# Minibinder variants against an archaeal histone domain protein

The target was an archaeal transcription factor CBF/NF-Y/archaeal histone domain-containing protein.

Target sequence: MAKKKTTKPTSKSASKKAKEKVSSPEFIAKAPIRRLMRNHGADLVAENAVLGLINYLEEWGAKVTKNAMDIVKKEKRKRISAADIKAGASM

Starting minibinder: SEKRIMKLIKRLAKEIVKDMGDDMTPLQRETALVGAEFAAKVKFKVGKEEMGLDTDEEQEELIADPDFKDATFVVAKEMTKMINAFLDKMNQ

The two are predicted to dock like this:
């Protein structure tokens, strides 16, 4: 038991996120995305395409920011620099 | 004070787009503004949670930090590229 646990899968929170929040993201508006899609030549824009783009951007942005914050914490700093973001994005 | 935080984020996004340059079409500028607002909102939300910023003063200080703006600029440029790539795929 003890020697195999070295791999710690912090699975508790990740496994709980069941995709329950399938509705719209509450802090990123859909209307600007719909307007961009129409102006780019899409006359009809499906709701799930708008949500798909928003979710993709939010997941990527949050991941990069958390990676950068981990770097900052390891170096005992408090503020994320542009270099930290670039490092976080390269992973 | 949620309204004030969002107002500051939108101002930051406009500053970021201005720093990206002057040679954008109106559509390119609108796309960059959306990318910059998304970048600022995501970075602010993650930063607030990870640093435990519970007061309006702490949250406003984060948004006003020049390092926050410079880091958000990098994220905004990448999000703008991803938005454009997604829009281009929709036309295929």
């Amino acid at each position: 038991m003890a020697k195999k646990k070295t791999t710690k899968p912090t699975s508790k929170s990740a496994s709980k996120k069941a995709k329950e929040k399938v509705s719209s993201p509450e802090f990123i508006a859909k209307a600007p995305i719909r307007r961009l899609m129409r102006n780019h030549g899409a006359d009809l824009v499906a709701e799930n395409a708008v949500l798909g783009l928003i979710n993709y951007l939010e997941e990527w942005g949050a991941k990069v920011t958390k990676n950068a914050m981990d770097i900052v914490k390891k170096e005992k700093r408090k503020r994320i620099s542009a270099a930290d973001i670039k490092a976080g994005a390269s992973m | 004070s949620e309204k004030r935080i969002m107002k500051l984020i939108k101002r930051l996004a406009k500053e970021i787009v201005k720093d990206m340059g002057d040679d954008m079409t109106p559509l390119q500028r609108e796309t960059a503004l959306v990318g910059a607002e998304f970048a600022a909102k995501v970075k602010f939300k993650v930063g607030k949670e990870e640093m435990g910023l519970d007061t309006d003063e702490e949250q406003e200080e984060l948004i006003a930090d020049p390092d926050f703006k410079d880091a958000t600029f990098v994220v905004a440029k990448e999000m703008t590229k991803m938005i454009n790539a997604f829009l281009d795929k929709m036309n295929q």

All structures and binding outcomes here were computed, and none was tested by experiment.

## Round 1: Ile83→Phe

According to the model, Ile83→Phe likely diminished binding relative to the starting design. Ile83, in binder helix 4, had rested against target Leu57. The variant could not be placed reliably on the target, so crowding by the larger ring was only a possible cause. Isoleucine stayed.

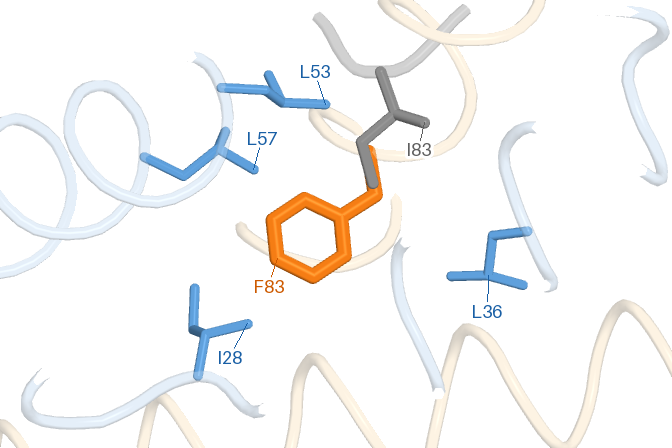
Ile83→Phe, with the old side chain in gray, the new in orange, and target Ile28, Leu36, Leu53 and Leu57 in blue. Here and below, any dashes link polar atoms that lie close in one sampled model; the text goes by what most predictions agree on, which may be fewer bonds.

## Round 2: Met51→Ala

With Met51→Ala, the binder was expected to bind about as tightly as before. In binder helix 2, Met51 had only grazed target Met69 and Lys78, and alanine made no consistent contact. Such marginal packing was apparently dispensable, although other contacts along the helix shifted too. The mutation was not kept.

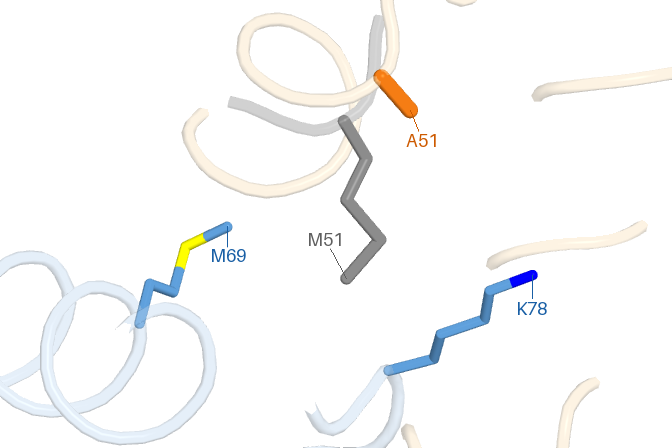
Met51→Ala beside target Met69 and Lys78.

## Round 3: Ala71→Leu

All told, the Ala71→Leu variant was predicted to bind more weakly. The small helix 4 alanine had sat against target Ile85, perhaps leaving too little room for leucine, though no dependable bound structure emerged to confirm this. Alanine was retained.

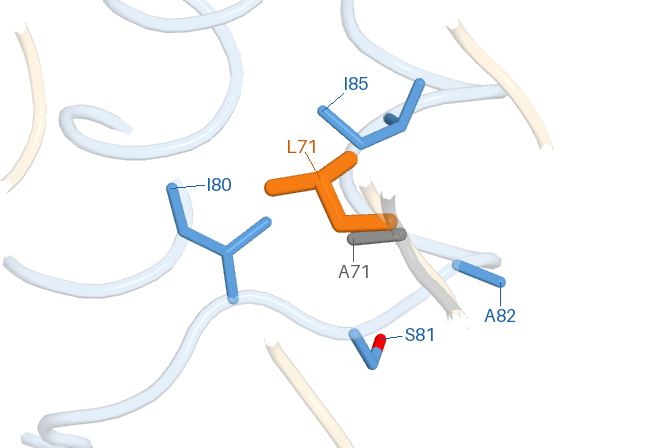
Ala71→Leu, overlaid on the earlier design's pose, with target Ile80, Ser81, Ala82 and Ile85.

## Round 4: Leu87→Gln

Relative to the best design so far, Leu87→Gln reduced predicted binding. From helix 4, Leu87 had nestled against target Leu36, Met37 and His40. Glutamine lost the Met37 contact, and its polar amide probably suited this largely hydrophobic patch poorly. Leucine stayed.

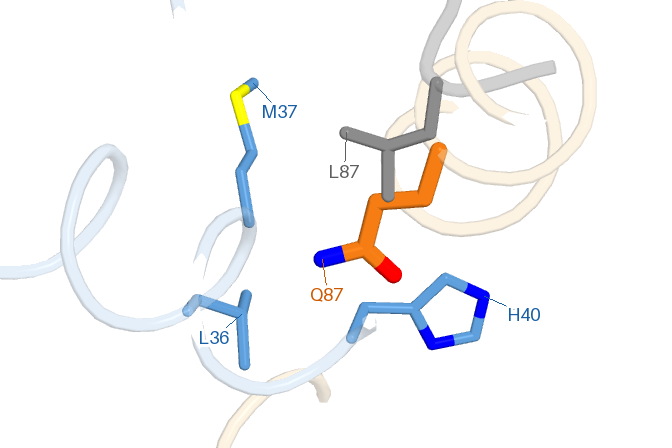
Leu87→Gln with target Leu36, Met37 and His40.

## Round 5: Glu78→Val and Met79→Leu

The variant carrying Glu78→Val and Met79→Leu performed worse in the model than the best design so far. Both original helix 4 residues had touched target Trp60, and Met79 also reached target Leu57. The variant's placement was uncertain, and this round could not divide the blame. Both mutations were dropped.

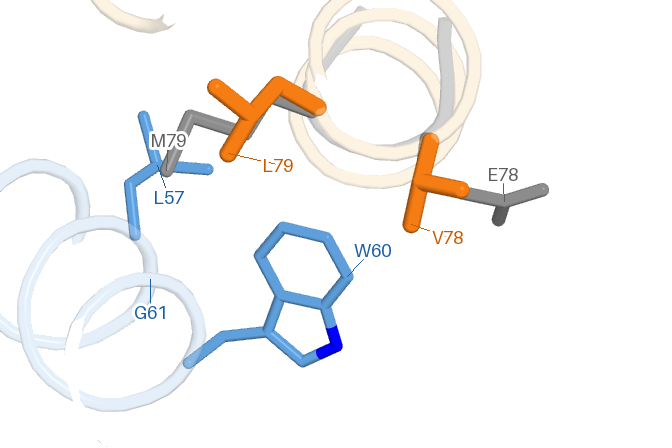
Glu78→Val and Met79→Leu near target Leu57, Trp60 and Gly61.

## Round 6: Ile83→Thr and Asn91→Ser

Helix 4 received Ile83→Thr and Asn91→Ser, and the computed outcome was essentially no change. Threonine only brushed target Leu53 and Leu57, while serine gave up asparagine's hydrogen bond to the target's His40 backbone. Binder Lys45 gained a salt bridge to target Glu26, possibly offsetting the looser contacts. The pair was not adopted.

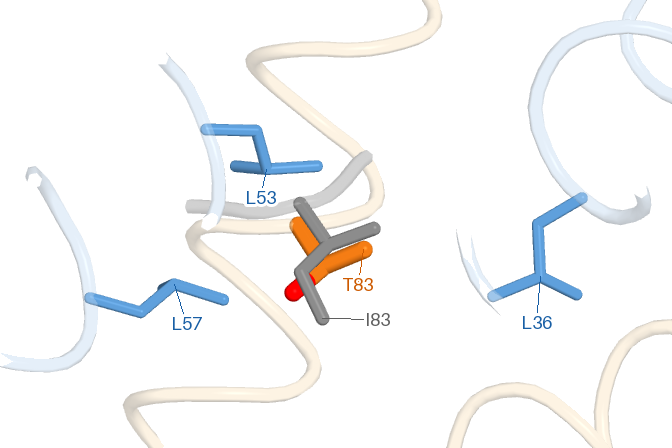
Ile83→Thr with target Leu36, Leu53 and Leu57.

## Round 7: Thr31→Met and Met82→Phe

By the model's account, Thr31→Met with Met82→Phe likely weakened binding. Thr31 in helix 2 had contacted target Leu36, and Met82 in helix 4 had lain against target Tyr56, Leu57 and Trp60. Either larger residue might have overfilled its site, but the modelled complex was too uncertain to tell. Neither was kept.

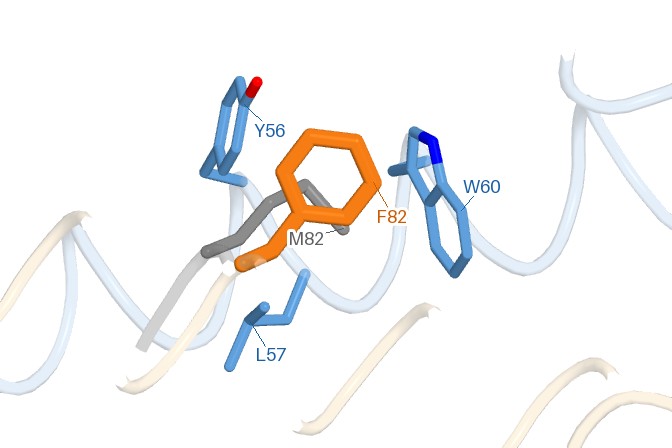
Met82→Phe beside target Tyr56, Leu57 and Trp60.

## Round 8: Lys41→Phe and Asn91→Ser

With Lys41→Phe and Asn91→Ser, the binder was expected to bind more tightly. Lys41 in helix 2 had leaned on target Phe27 and hydrogen-bonded to its backbone, whereas phenylalanine merely skimmed target Glu26 and Phe27. Serine again lost the hydrogen bond to target His40, while binder Val75 gained packing against target Trp60. These contacts did not readily explain the gain, and neither mutation was tested alone. Both were carried forward.

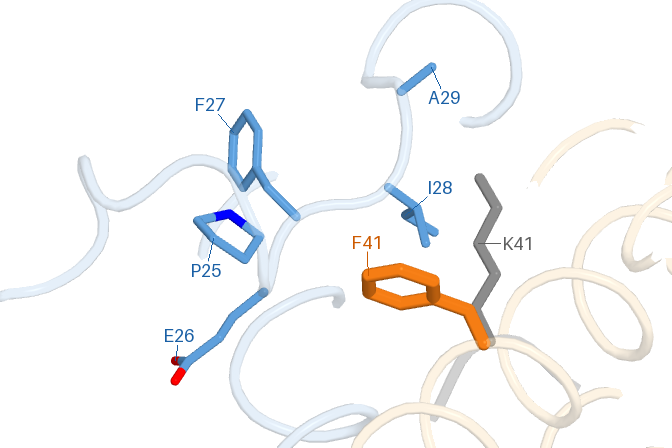
Lys41→Phe near target Glu26, Phe27 and Ile28.

## Round 9: Leu87→Tyr

Overall, the Leu87→Tyr variant was predicted to bind far more weakly. Leucine's fit against target Leu36, Met37 and His40 gave way to a complex with no reliable arrangement. Together with the glutamine result, this suggested that the site preferred a nonpolar side chain of moderate size. Leucine remained.

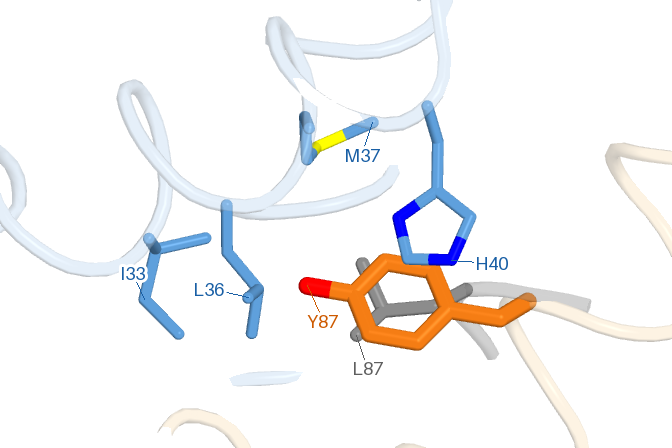
Leu87→Tyr with target Ile33, Leu36, Met37 and His40.

## Round 10: Asp88→Glu

Compared with the best design so far, Asp88→Glu did essentially nothing to predicted binding. Both residues made only glancing contact from helix 4 to target His40, so a longer side chain of the same charge probably mattered little. Aspartate stayed.

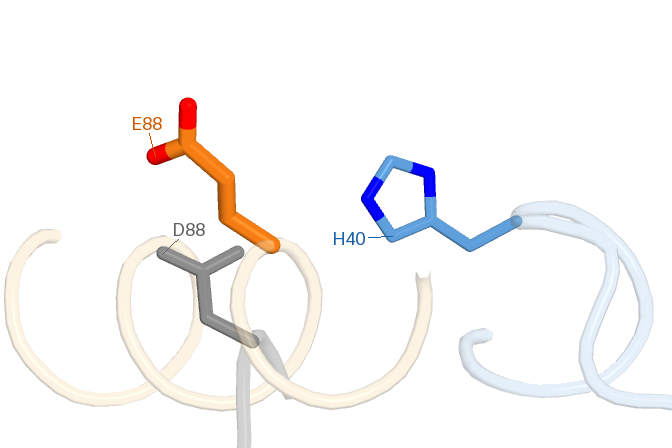
Asp88→Glu beside target His40.

## Round 11: Met79→Leu

In the predictions, the Met79→Leu variant performed far worse than the best design so far. Methionine had fitted against target Leu57 and Trp60, but with leucine the binder found no convincing position. A flexible, unbranched chain may have been needed there. The mutation was rejected, and it could by itself have accounted for the decline in round 5.

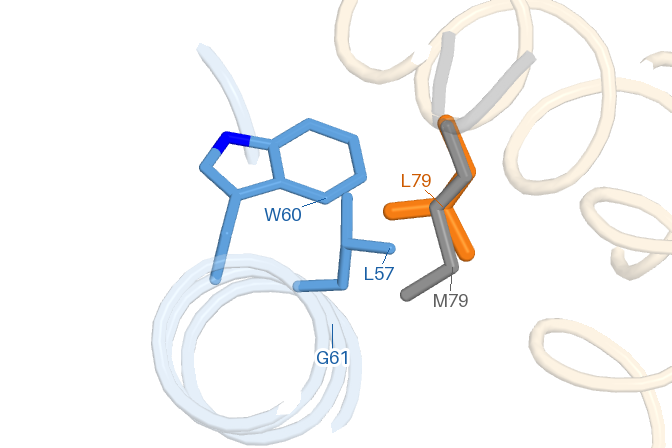
Met79→Leu with target Leu57, Trp60 and Gly61.

## Round 12: Val46→Tyr and Phe86→Val

Val46→Tyr and Phe86→Val were made together, and computed binding declined. On helix 2, tyrosine kept target Ala62 and Thr65 but exchanged Lys66 for Met69. On helix 4, valine kept target Leu53 and reached Tyr56, but lost Met37 and Ala49. Added bulk at one site or lost aromatic packing at the other could have been responsible. Both were discarded.

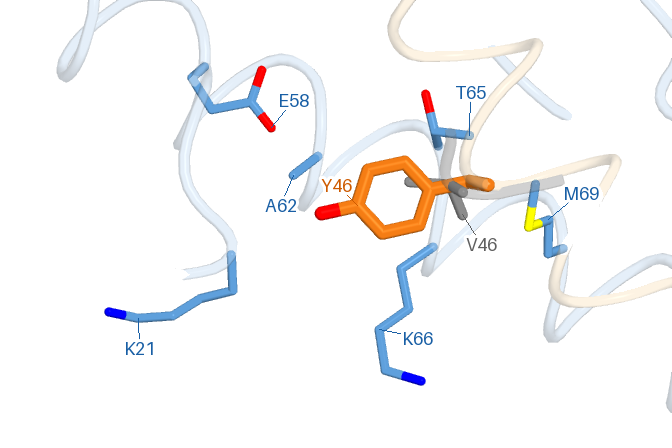
Val46→Tyr near target Ala62, Thr65, Lys66 and Met69.

## Round 13: Met79→Ile

The model indicated that Met79→Ile likely diminished binding sharply. Isoleucine still touched target Leu57 and Trp60, but binder Asp65, Val75 and Phe86 lost packing against target Arg79, Trp60 and Ala49, respectively. As with leucine, branching may have disturbed how helix 4 sat on the target. Methionine was retained.

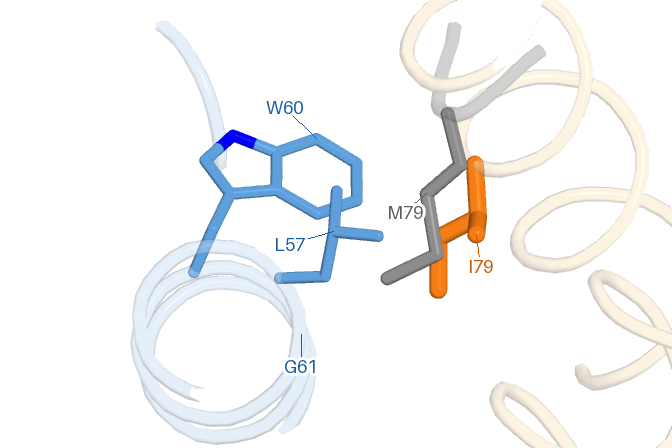
Met79→Ile with target Leu57, Trp60 and Gly61.

## Round 14: Thr31→Phe and Asp67→Gln

With Thr31→Phe and Asp67→Gln, the binder was expected to bind much less tightly. Thr31 had met target Leu36, and Asp67 in helix 4 had formed a salt bridge with target Arg79. Crowding by the ring and loss of the charge were both plausible causes, with no trustworthy structure to distinguish them. Neither mutation was kept.

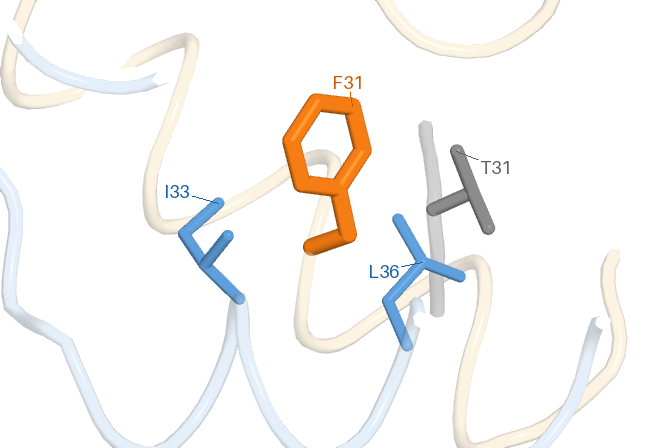
Thr31→Phe beside target Ile33 and Leu36.

## Round 15: Gly47→Val

All told, the Gly47→Val variant was predicted to bind more strongly. Glycine in helix 2 had scarcely reached target Met69, whereas valine packed against it, probably filling a gap with nonpolar surface. Binder Leu27 and Met90 also gained contacts with target Asn39 and Val45, respectively. The mutation was carried forward.

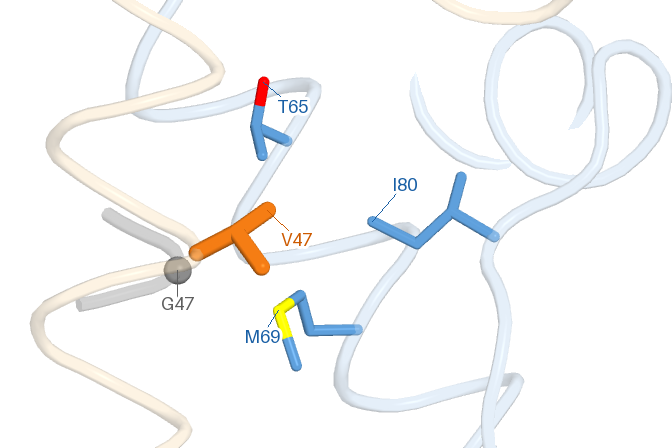
Gly47→Val with target Thr65, Met69 and Ile80.

## Round 16: Ile83→Phe and Met90→Trp

Relative to the best design so far, Ile83→Phe with Met90→Trp greatly reduced predicted binding. Phenylalanine reached target Ile33 and Leu53 as well as Leu57, and tryptophan, further along helix 4, traded target Val45 for Met37. Contacts shifted elsewhere too, with binder Phe38 leaving target Ile33 and gaining Ile54 and Glu58. The contacts did not explain so large a loss, though crowding would have agreed with round 1. Both were dropped.

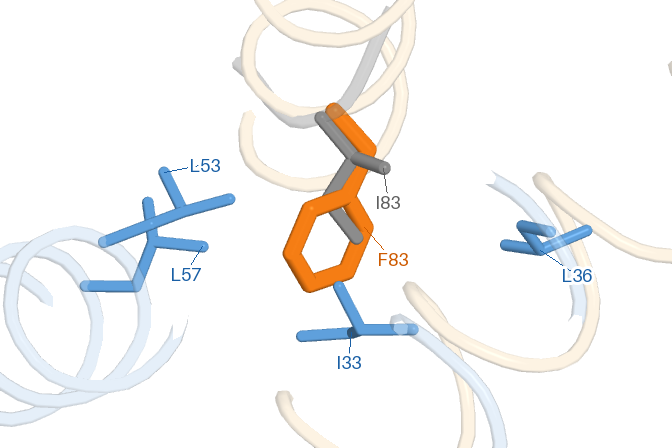
Ile83→Phe among target Ile33, Leu36, Leu53 and Leu57.

## Round 17: Phe38→Tyr and Lys45→His

The variant with Phe38→Tyr and Lys45→His, both in helix 2, was modelled as on par with the best design so far. Tyrosine kept target Ile28, Ile33 and Leu57, adding Pro32 and a hydrogen bond to the Ala29 backbone. Histidine lost lysine's contact with target Phe27. The effects may have cancelled or both been small, and the pair was not adopted.

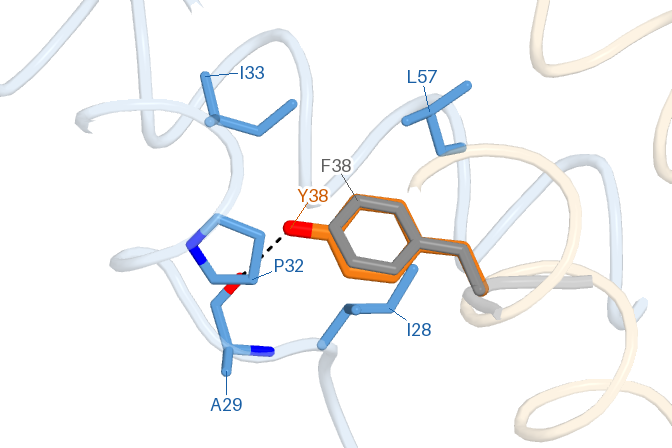
Phe38→Tyr with target Ile28, Ala29, Pro32, Ile33 and Leu57.

## Round 18: Lys43→Val

The binder received Lys43→Val, and the predicted outcome was an improvement. Lysine in helix 2 had rested on target Thr65, which valine hardly touched, so the benefit was probably indirect. Binder Phe38 and Val47 gained packing against target Ile54 and Ile80, respectively, and binder Lys45 formed a salt bridge with target Glu58, though binder Val75 left target Trp60. The shorter, uncharged residue may have let the helix settle better. It was kept.

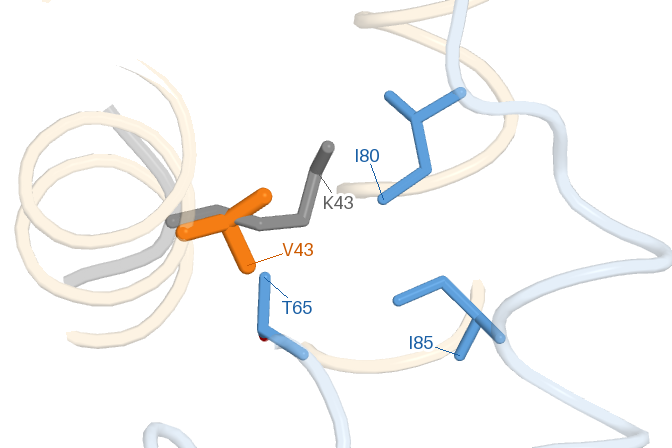
Lys43→Val near target Thr65, Ile80 and Ile85.

## Lys41→Phe, Lys43→Val, Gly47→Val and Asn91→Ser together

The best design overall carried these four mutations. It was predicted to bind far better than the starting design, with a confidently modelled interface.

Its sequence: SEKRIMKLIKRLAKEIVKDMGDDMTPLQRETALVGAEFAAFVVFKVVKEEMGLDTDEEQEELIADPDFKDATFVVAKEMTKMINAFLDKMSQ

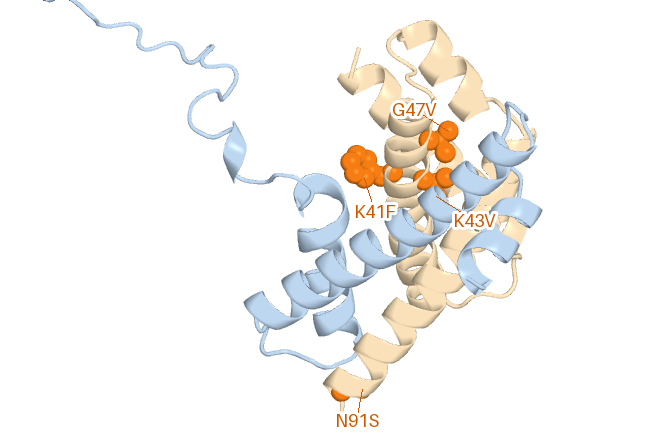
The whole final complex, with the target in pale blue, the binder in pale orange and side chains that differ from the start as orange spheres.

## What the predictions favored

The predictions favored a largely hydrophobic face on binder helices 2 and 4. On helix 4, the clearest preferences were unbranched Met79 against target Leu57 and Trp60, Leu87 against target Leu36, Met37 and His40, and small Ala71 beside target Ile80 and Ser81. Binder Met82 and Phe86 extended this face, though neither was varied alone.

On helix 2, an aromatic ring at position 38 covered target Ile28 and Leu57. Valine was preferred at 47, against target Met69 and Ile80, and over lysine at 43. Binder Phe41 and Ser91 were supported only as a pair. Salt bridges bordered this packing, linking binder Glu30 to target Arg35, binder Lys45 to target Glu58, binder Glu50 to target Lys66 and Lys73, and binder Asp65 and Asp67 to target Arg79.

The predictions disfavored leucine or isoleucine at binder position 79, glutamine or tyrosine at 87, leucine at 71 and phenylalanine at 83. Larger residues at 31 were also suspect, although tried only in pairs. Added bulk appeared to help where it filled a gap, and tended to hurt where the fit was already close.